Interviewer: How can a binder grip a surface where oily side chains sit among charged ones? That is the problem at this mostly helical site on a chemotaxis phosphatase CheX-like domain-containing protein from a Planctomycetaceae bacterium.

The target sequence is: MTATIQMPAQADVVELINDLLGLDTQAKPAQAAEICSIAEYVDGDGAAVGYMACDLASGCRLGAALTQVPAGRVDEAIKEKAIPDMLAENLGEIFNICVNLVTPEDGTRVVLGRTAHGASSPHYAELKERLDAATKVDIGMEVARYGHCTLIIAG

The starting binder, a nanobody, is: QVQLVETGGGSVQAGDSLTLSCAASERTANFPIMGWYRQVPGKEREPVAALVGRGGIANYADSVEGRFTISRDNAKNTMYLRMSSLKPEDTAVYYCAARWFSDGGDINEYWGQGTQVTVSS

The predicted pose of the binder on its target:
Amino acid sequence: MTATIQMPAQADVVELINDLLGLDTQAKPAQAAEICSIAEYVDGDGAAVGYMACDLASGCRLGAALTQVPAGRVDEAIKEKAIPDMLAENLGEIFNICVNLVTPEDGTRVVLGRTAHGASSPHYAELKERLDAATKVDIGMEVARYGHCTLIIAG
Amino acid sequence: QVQLVETGGGSVQAGDSLTLSCAASERTANFPIMGWYRQVPGKEREPVAALVGRGGIANYADSVEGRFTISRDNAKNTMYLRMSSLKPEDTAVYYCAARWFSDGGDINEYWGQGTQVTVSS
């Protein structure tokens, strides 16, 4: 299993998210939920080496927390069962920053590849299948003002 | 070390327009987030507008959407806030801010010194 992403510890994920968001973020047990958003990580040749994913609520909360969109608007997005484009773009930047958590110490190059948001979006079915086949860790956290978030990291 | 410098504040009348500038010491295209915040004395700083990621996707507070436009010129490493249809309620110190990696690899938040905007009725 060479050229795979590094699987970070929960504490490292929580610390990065805490610092990125500028909000108190605490480690919590992960909560299982239906996957909404999936990001692919690729090596220097463009080959998939890992994935990050989250459920709808987690994605909306993280995306909103990034620019401090009011939590009530997050609640509406969750109720409508769709991540708005603006929150999806914010979540994509979180996935991009998270490359720093998963890049192996041996210097293997890892970058963000494709992302998919929602089951009907391009690439979702392919990325979901690859995510399901990979070895996964679930990282739970509580983000102040926004609530519980779980990130799934797979490689 | 990131340095941010605001210019363009001043006193204007309700209905006027004003453009704020924020010059950055680092390449603005590389900031994960950069944007504008404002603070009225005695209140917490509040977000006004932000650009997210390399694509620069704009986010606006509800109170300014449709009146303010955030943009950046990456060739000049400068971010702008064009404020139109100004109201007395827009009176505040305006700060530019960005998040970027420190020398130790952590993400830090960097702030300018602030520029006063005063809108008279």

Designer: Covering nonpolar surface is generally favorable, while burying an unpaired charge is costly. All structures and outcomes here are computed rather than measured, so real binding may differ. Each round makes replacements in the working design, the best binder so far, whose recognition loops are CDR1, CDR2 and CDR3.

Interviewer: The first round makes V52→Q, I57→P and N59→I in CDR2. What happens?

Designer: V52 rests against target N90 and E93, and I57 against target E89. N59 hydrogen-bonds to target T67 and N90 and touches target M86. Predicted binding becomes far weaker, so the starting design stays. No reliable pose emerges. Losing N59's hydrogen bonds may contribute, but the replacements cannot be judged separately.

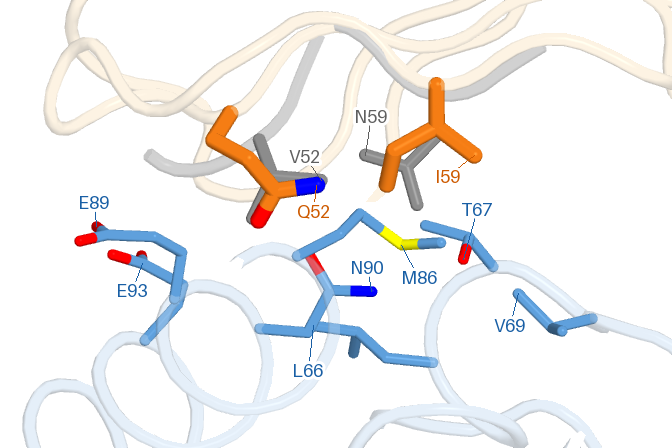
N59→I and V52→Q are overlaid on the earlier pose near target T67, N90 and E93, with old side chains gray, new ones orange and target residues blue. Each close-up shows one of several predicted models, with close polar atoms joined by dashes; the text follows the consensus of the predictions, so the two can differ.

Interviewer: What about D106→K in CDR3?

Designer: D106 sits near target E15 and D19, all negatively charged. Predicted binding is stronger, and the replacement is kept. K106 forms salt bridges with both, probably turning repulsion into attraction.

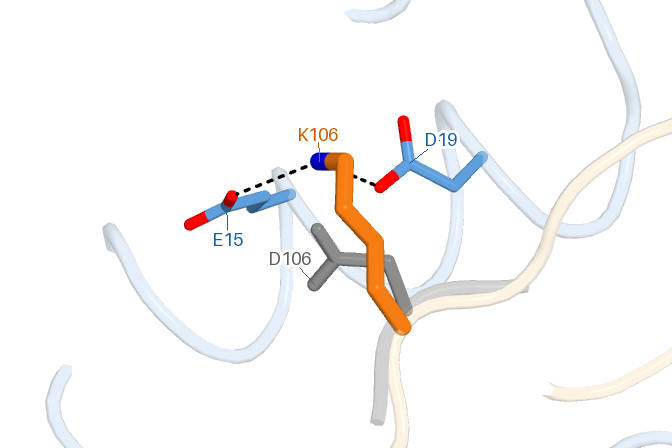
D106→K is shown with target E15 and D19.

Interviewer: Next come P32→L and I33→V in CDR1, A50→G in CDR2 and I107→T in CDR3.

Designer: P32 contacts target I97, I33 meets target L66 and T67, A50 grazes target T67, and I107 lies against target D19 and L20. The variant is far inferior by the score and is dropped. Its placement is uncertain, though trimming several nonpolar side chains could loosen the fit.

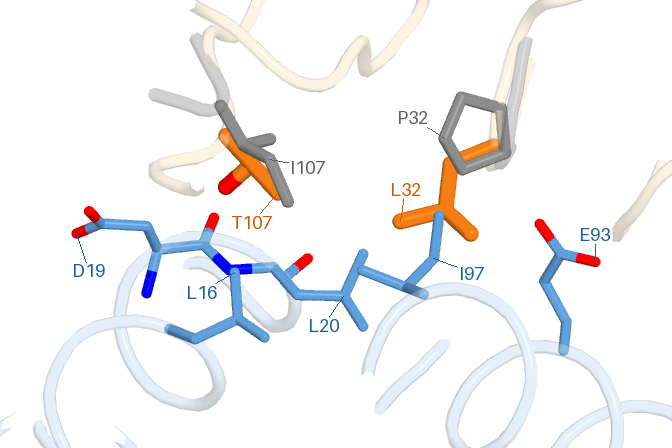
P32→L and I107→T are overlaid on the earlier pose near target D19, L20 and I97.

Interviewer: And G53→H alone, in CDR2?

Designer: G53 only brushes target E93. With histidine, predicted binding is much weaker, so glycine stays. The binder finds no dependable position, perhaps because this loop needs glycine's small size or backbone freedom.

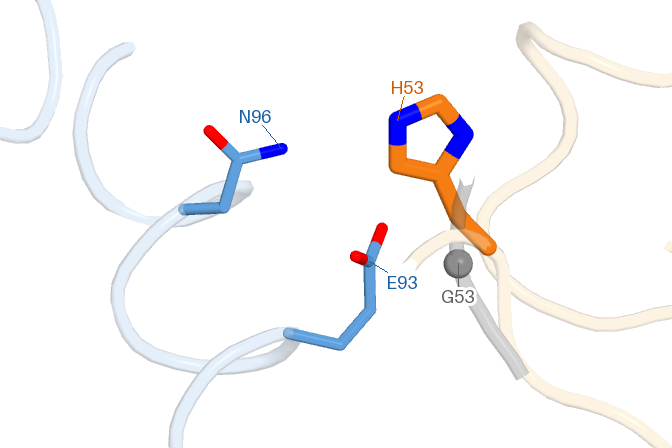
G53→H appears beside target E93 and N96.

Interviewer: How do I33→L, V52→I, I57→Q and I107→L fare together?

Designer: I33 touches target L66 and T67; V52, target L66, N90 and E93; I57, target E89; and I107, target D19 and L20. By the score this set is far inferior, and it is discarded. No trustworthy complex is predicted. Most of these replacements preserve nonpolar character, so shape may matter, but no single cause is isolated.

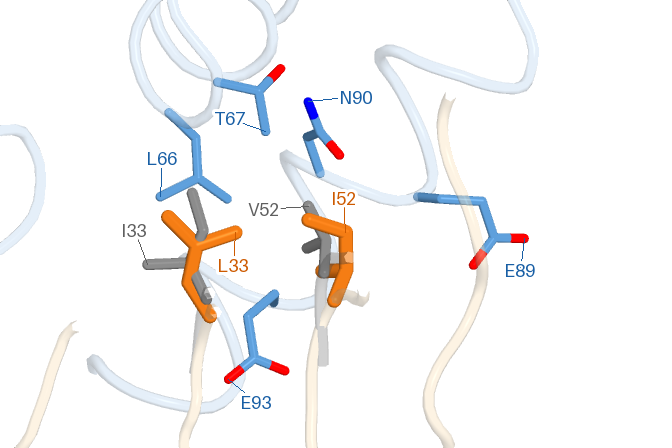
V52→I and I33→L are shown with target L66, T67, N90 and E93.

Interviewer: What does P32→F do?

Designer: P32 leans on target I97. Predicted binding is weaker, and proline remains. F32 reaches target L20 as well as I97, and binder P47 meets target Q68, but K106 loses its salt bridge to target D19. Accommodating the ring may shift the binder.

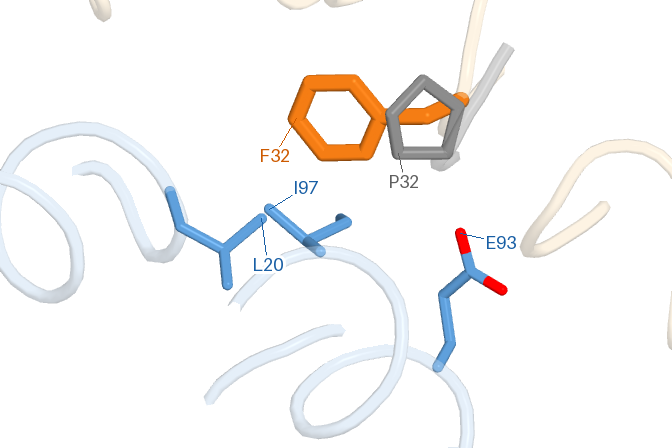
P32→F is drawn with target L20, E93 and I97.

Interviewer: And I57→T?

Designer: I57 lies against the acidic target E89. Threonine is superior by the score and joins the working design. It keeps that contact and adds a hydrogen bond, so its hydroxyl probably suits the carboxylate better than hydrocarbon alone.

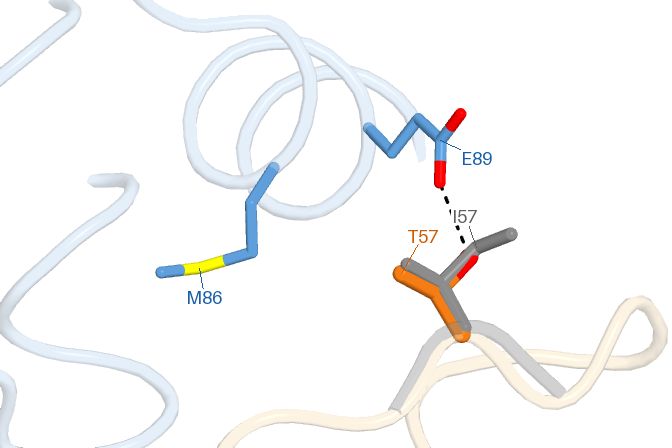
I57→T appears with target M86 and E89.

Interviewer: With T57 in place, what comes of P32→F?

Designer: P32 still contacts target I97. This time predicted binding is far weaker, and proline again stays. The ring adds target L20, but V52 loses target L66, I107 loses target L16, and K106 loses its bridge to target E15. The local gain seems to cost contacts elsewhere.

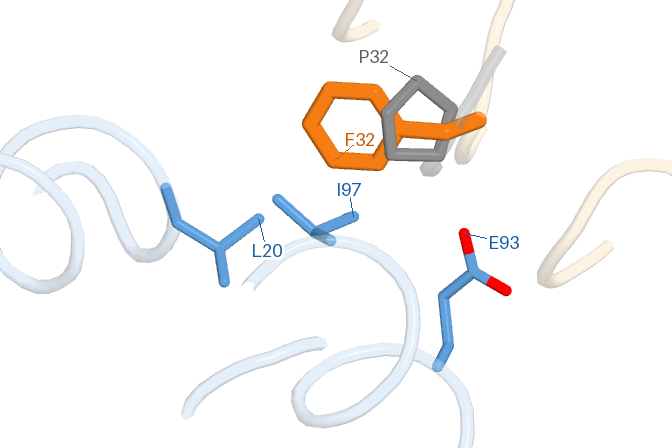
P32→F is shown among target L20, E93 and I97.

Interviewer: What about I107→N?

Designer: I107 covers target L16, D19 and L20. Asparagine is inferior by the score and is not kept. It only skims target D19 and L20, and other contacts rearrange, including a new salt bridge from binder E65 to target R73. A polar amide is probably a poor partner for those leucines.

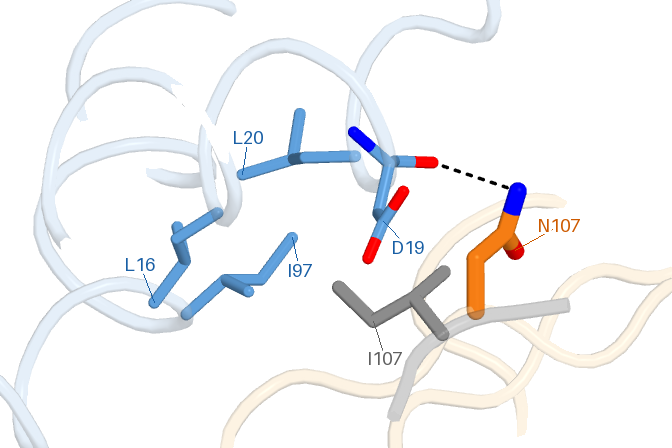
I107→N is drawn with target L16, D19 and L20.

Interviewer: The next round pairs N59→W with K106→T.

Designer: N59 hydrogen-bonds to target T67 and N90, while K106 pairs with target E15 and D19. Predicted binding is much weaker, leaving the working design unchanged. There is no convincing pose to inspect. Added bulk, lost hydrogen bonds and lost charge are all plausible causes.

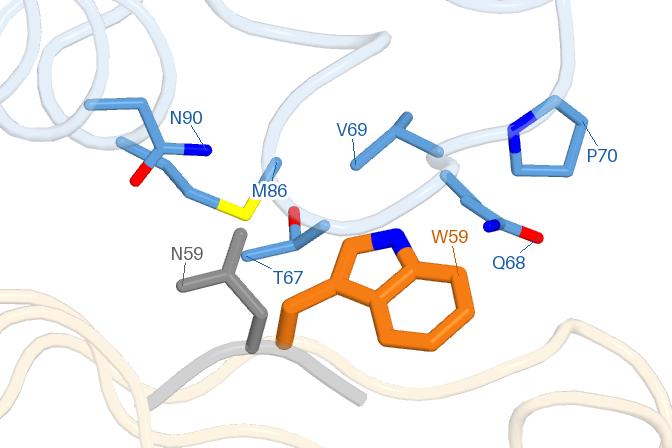
N59→W appears near target T67, M86 and N90.

Interviewer: What follows from R99→K and F101→V in CDR3?

Designer: R99 hydrogen-bonds to the backbone of target L20, L21 and L66, and F101 rests on target I97. The pair gives stronger predicted binding and is carried forward. Of those bonds, K99 keeps only the one to target L20; V101 still meets target I97. Elsewhere, P32 gains target E93 and binder E65 bridges to target R73, while several contacts disappear, including K106's bridge to target E15. Smaller side chains may settle more easily, but the contacts do not clearly explain the gain.

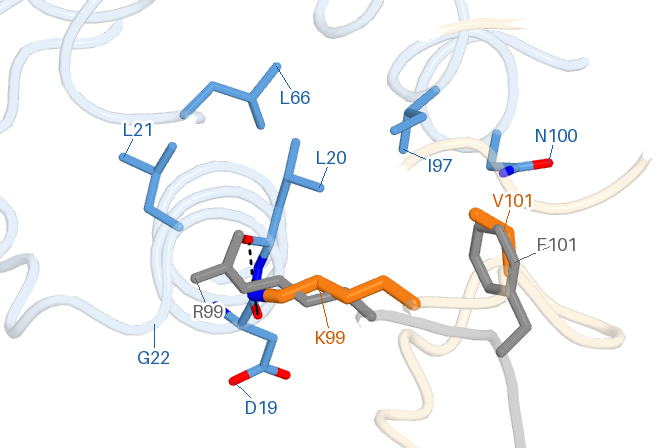
R99→K and F101→V are shown with target L20, L21, L66 and I97.

Interviewer: Now CDR1 takes N30→S, P32→F and I33→L.

Designer: N30 has no stable contact, P32 touches target E93 and I97, and I33 touches target L66. This combination is superior by the score and becomes the working design. F32 adds target L20, L33 just grazes target L66 and T67, and S30 stays free; binder E65 loses its bridge. Since P32→F alone hurts in earlier rounds, its value apparently depends on context, whether the accompanying replacements or the altered CDR3.

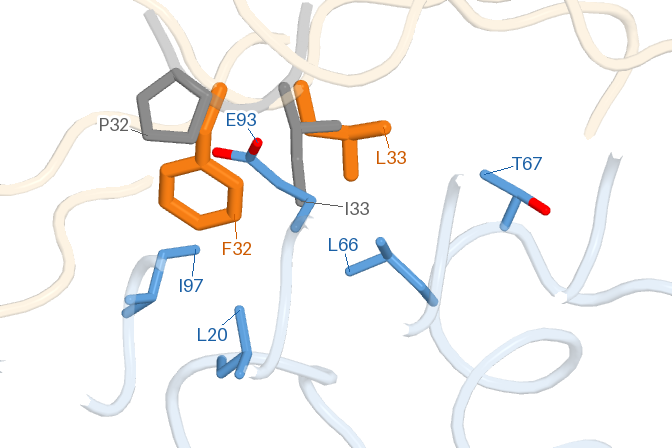
P32→F and I33→L appear with target L20, L66, T67, E93 and I97.

Interviewer: What does A58→P do in CDR2?

Designer: A58 makes faint contact with target M86. Predicted binding is about the same, and alanine stays. Proline has no lasting contact, suggesting that the original one matters little.

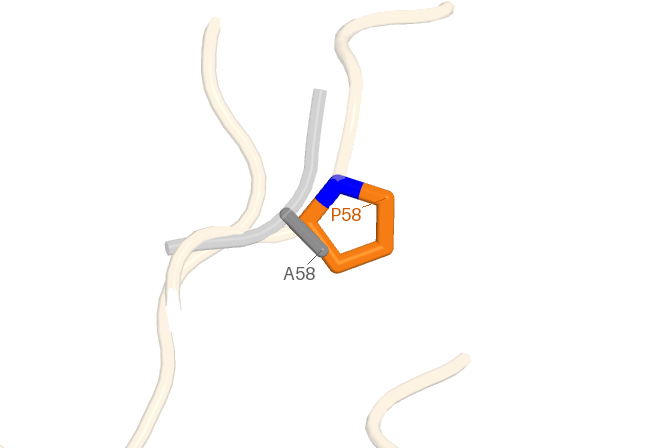
A58→P is shown with no target residue near enough to draw.

Interviewer: And G104→S in CDR3?

Designer: G104 has no regular partner on the target. The designs are roughly level by the score, so glycine is retained. Serine brushes target N100, probably too lightly to matter.

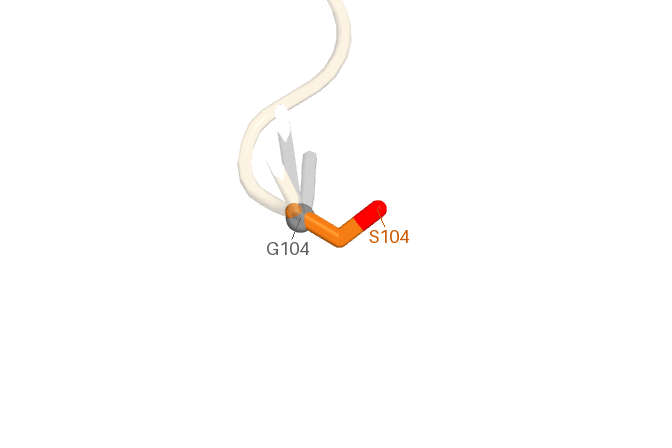
G104→S appears with no target residue in drawing range.

Interviewer: How about F32→I with G53→H?

Designer: F32 contacts target L20, E93 and I97, and G53 skims target E93. Far weaker predicted binding rules the pair out. Both positions keep their partners, and A50 and T57 gain contacts, but N59 loses its hydrogen bond to target N90. Histidine is suspect given its effect alone, although isoleucine may contribute.

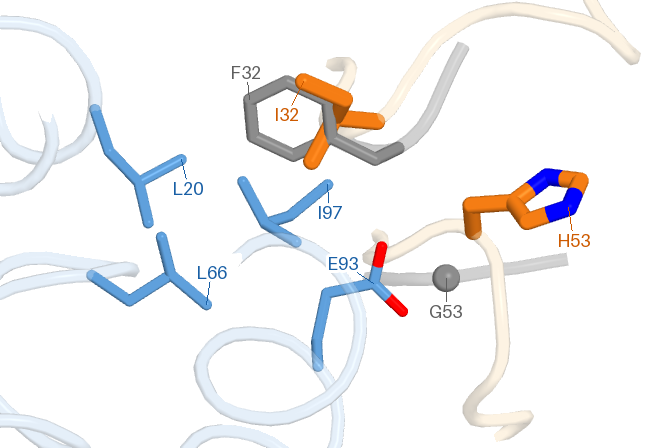
F32→I and G53→H are drawn with target L20, L66, E93 and I97.

Interviewer: What about A29→S in CDR1, with W100→R, D103→S and N108→Y in CDR3?

Designer: None of the original residues holds a steady contact with the target. Predicted binding is stronger, and all are kept. Only S103 reaches the target, lightly, at N100, so contacts do not explain the result. A more positive charge near an acidic site, or altered loop preferences, might help.

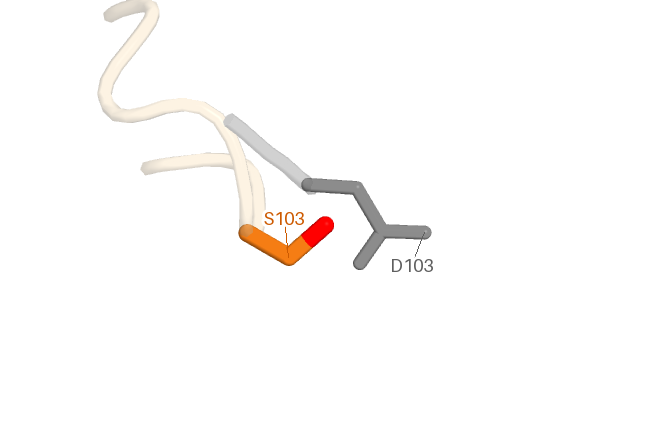
D103→S is shown with no target residue close enough to include.

Interviewer: And V52→Y?

Designer: V52 sits against target N90 and E93. Tyrosine proves far inferior by the score, so valine stays. The prediction cannot place the binder reliably, and the ring may simply be too large for this space.

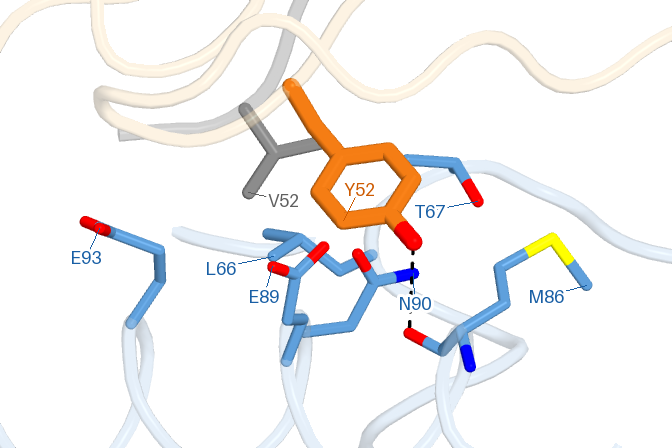
V52→Y appears among target L66, E89, N90 and E93.

Interviewer: Which design is best overall?

Designer: It carries A29→S, N30→S, P32→F, I33→L, I57→T, R99→K, W100→R, F101→V, D103→S, D106→K and N108→Y. Its predicted binding is far stronger than the starting design's, and its interface is modelled with confidence.

Its sequence is: QVQLVETGGGSVQAGDSLTLSCAASERTSSFFLMGWYRQVPGKEREPVAALVGRGGTANYADSVEGRFTISRDNAKNTMYLRMSSLKPEDTAVYYCAAKRVSSGGKIYEYWGQGTQVTVSS

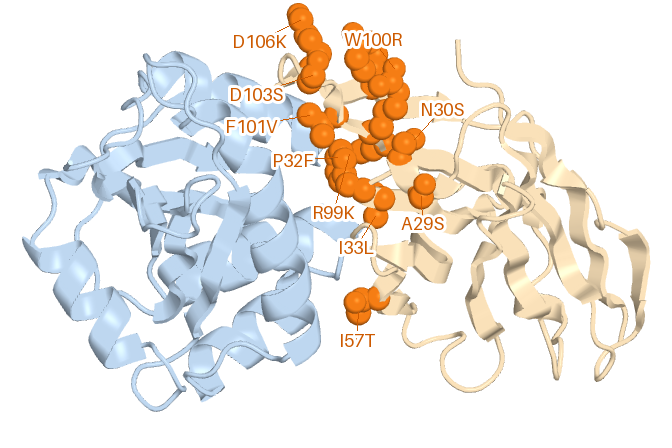
The whole final complex shows the target in pale blue, the binder in pale orange and side chains that differ from the start as orange spheres.

Interviewer: So what does this target want from a binder?

Designer: The predictions favor nonpolar cover for its leucines and isoleucine: I107 over target L16 and L20, V101 on target I97, and F32 spanning target L20 and I97, although that ring is favored only alongside other replacements. Compact V52 fits against target N90 and E93.

Around these, they favor matched polar groups. T57 hydrogen-bonds to target E89, N59 to target T67 and N90, and K99 to the backbone of target L20 and L21. From the binder's framework, D62 forms a salt bridge with target R73, and P47 rests on target Q68. Lysine is preferred to aspartate at binder position 106, though its salt bridges do not persist in the final interface, so relieving repulsion may be what counts.

They argue against negative charge near target E15 and D19, and, in the binder, against asparagine at 107, tyrosine at 52 and histidine at 53. Replacing N59 also looks risky, though it is only changed together with other residues. Any added contact needs weighing against what the rest of the predicted interface loses.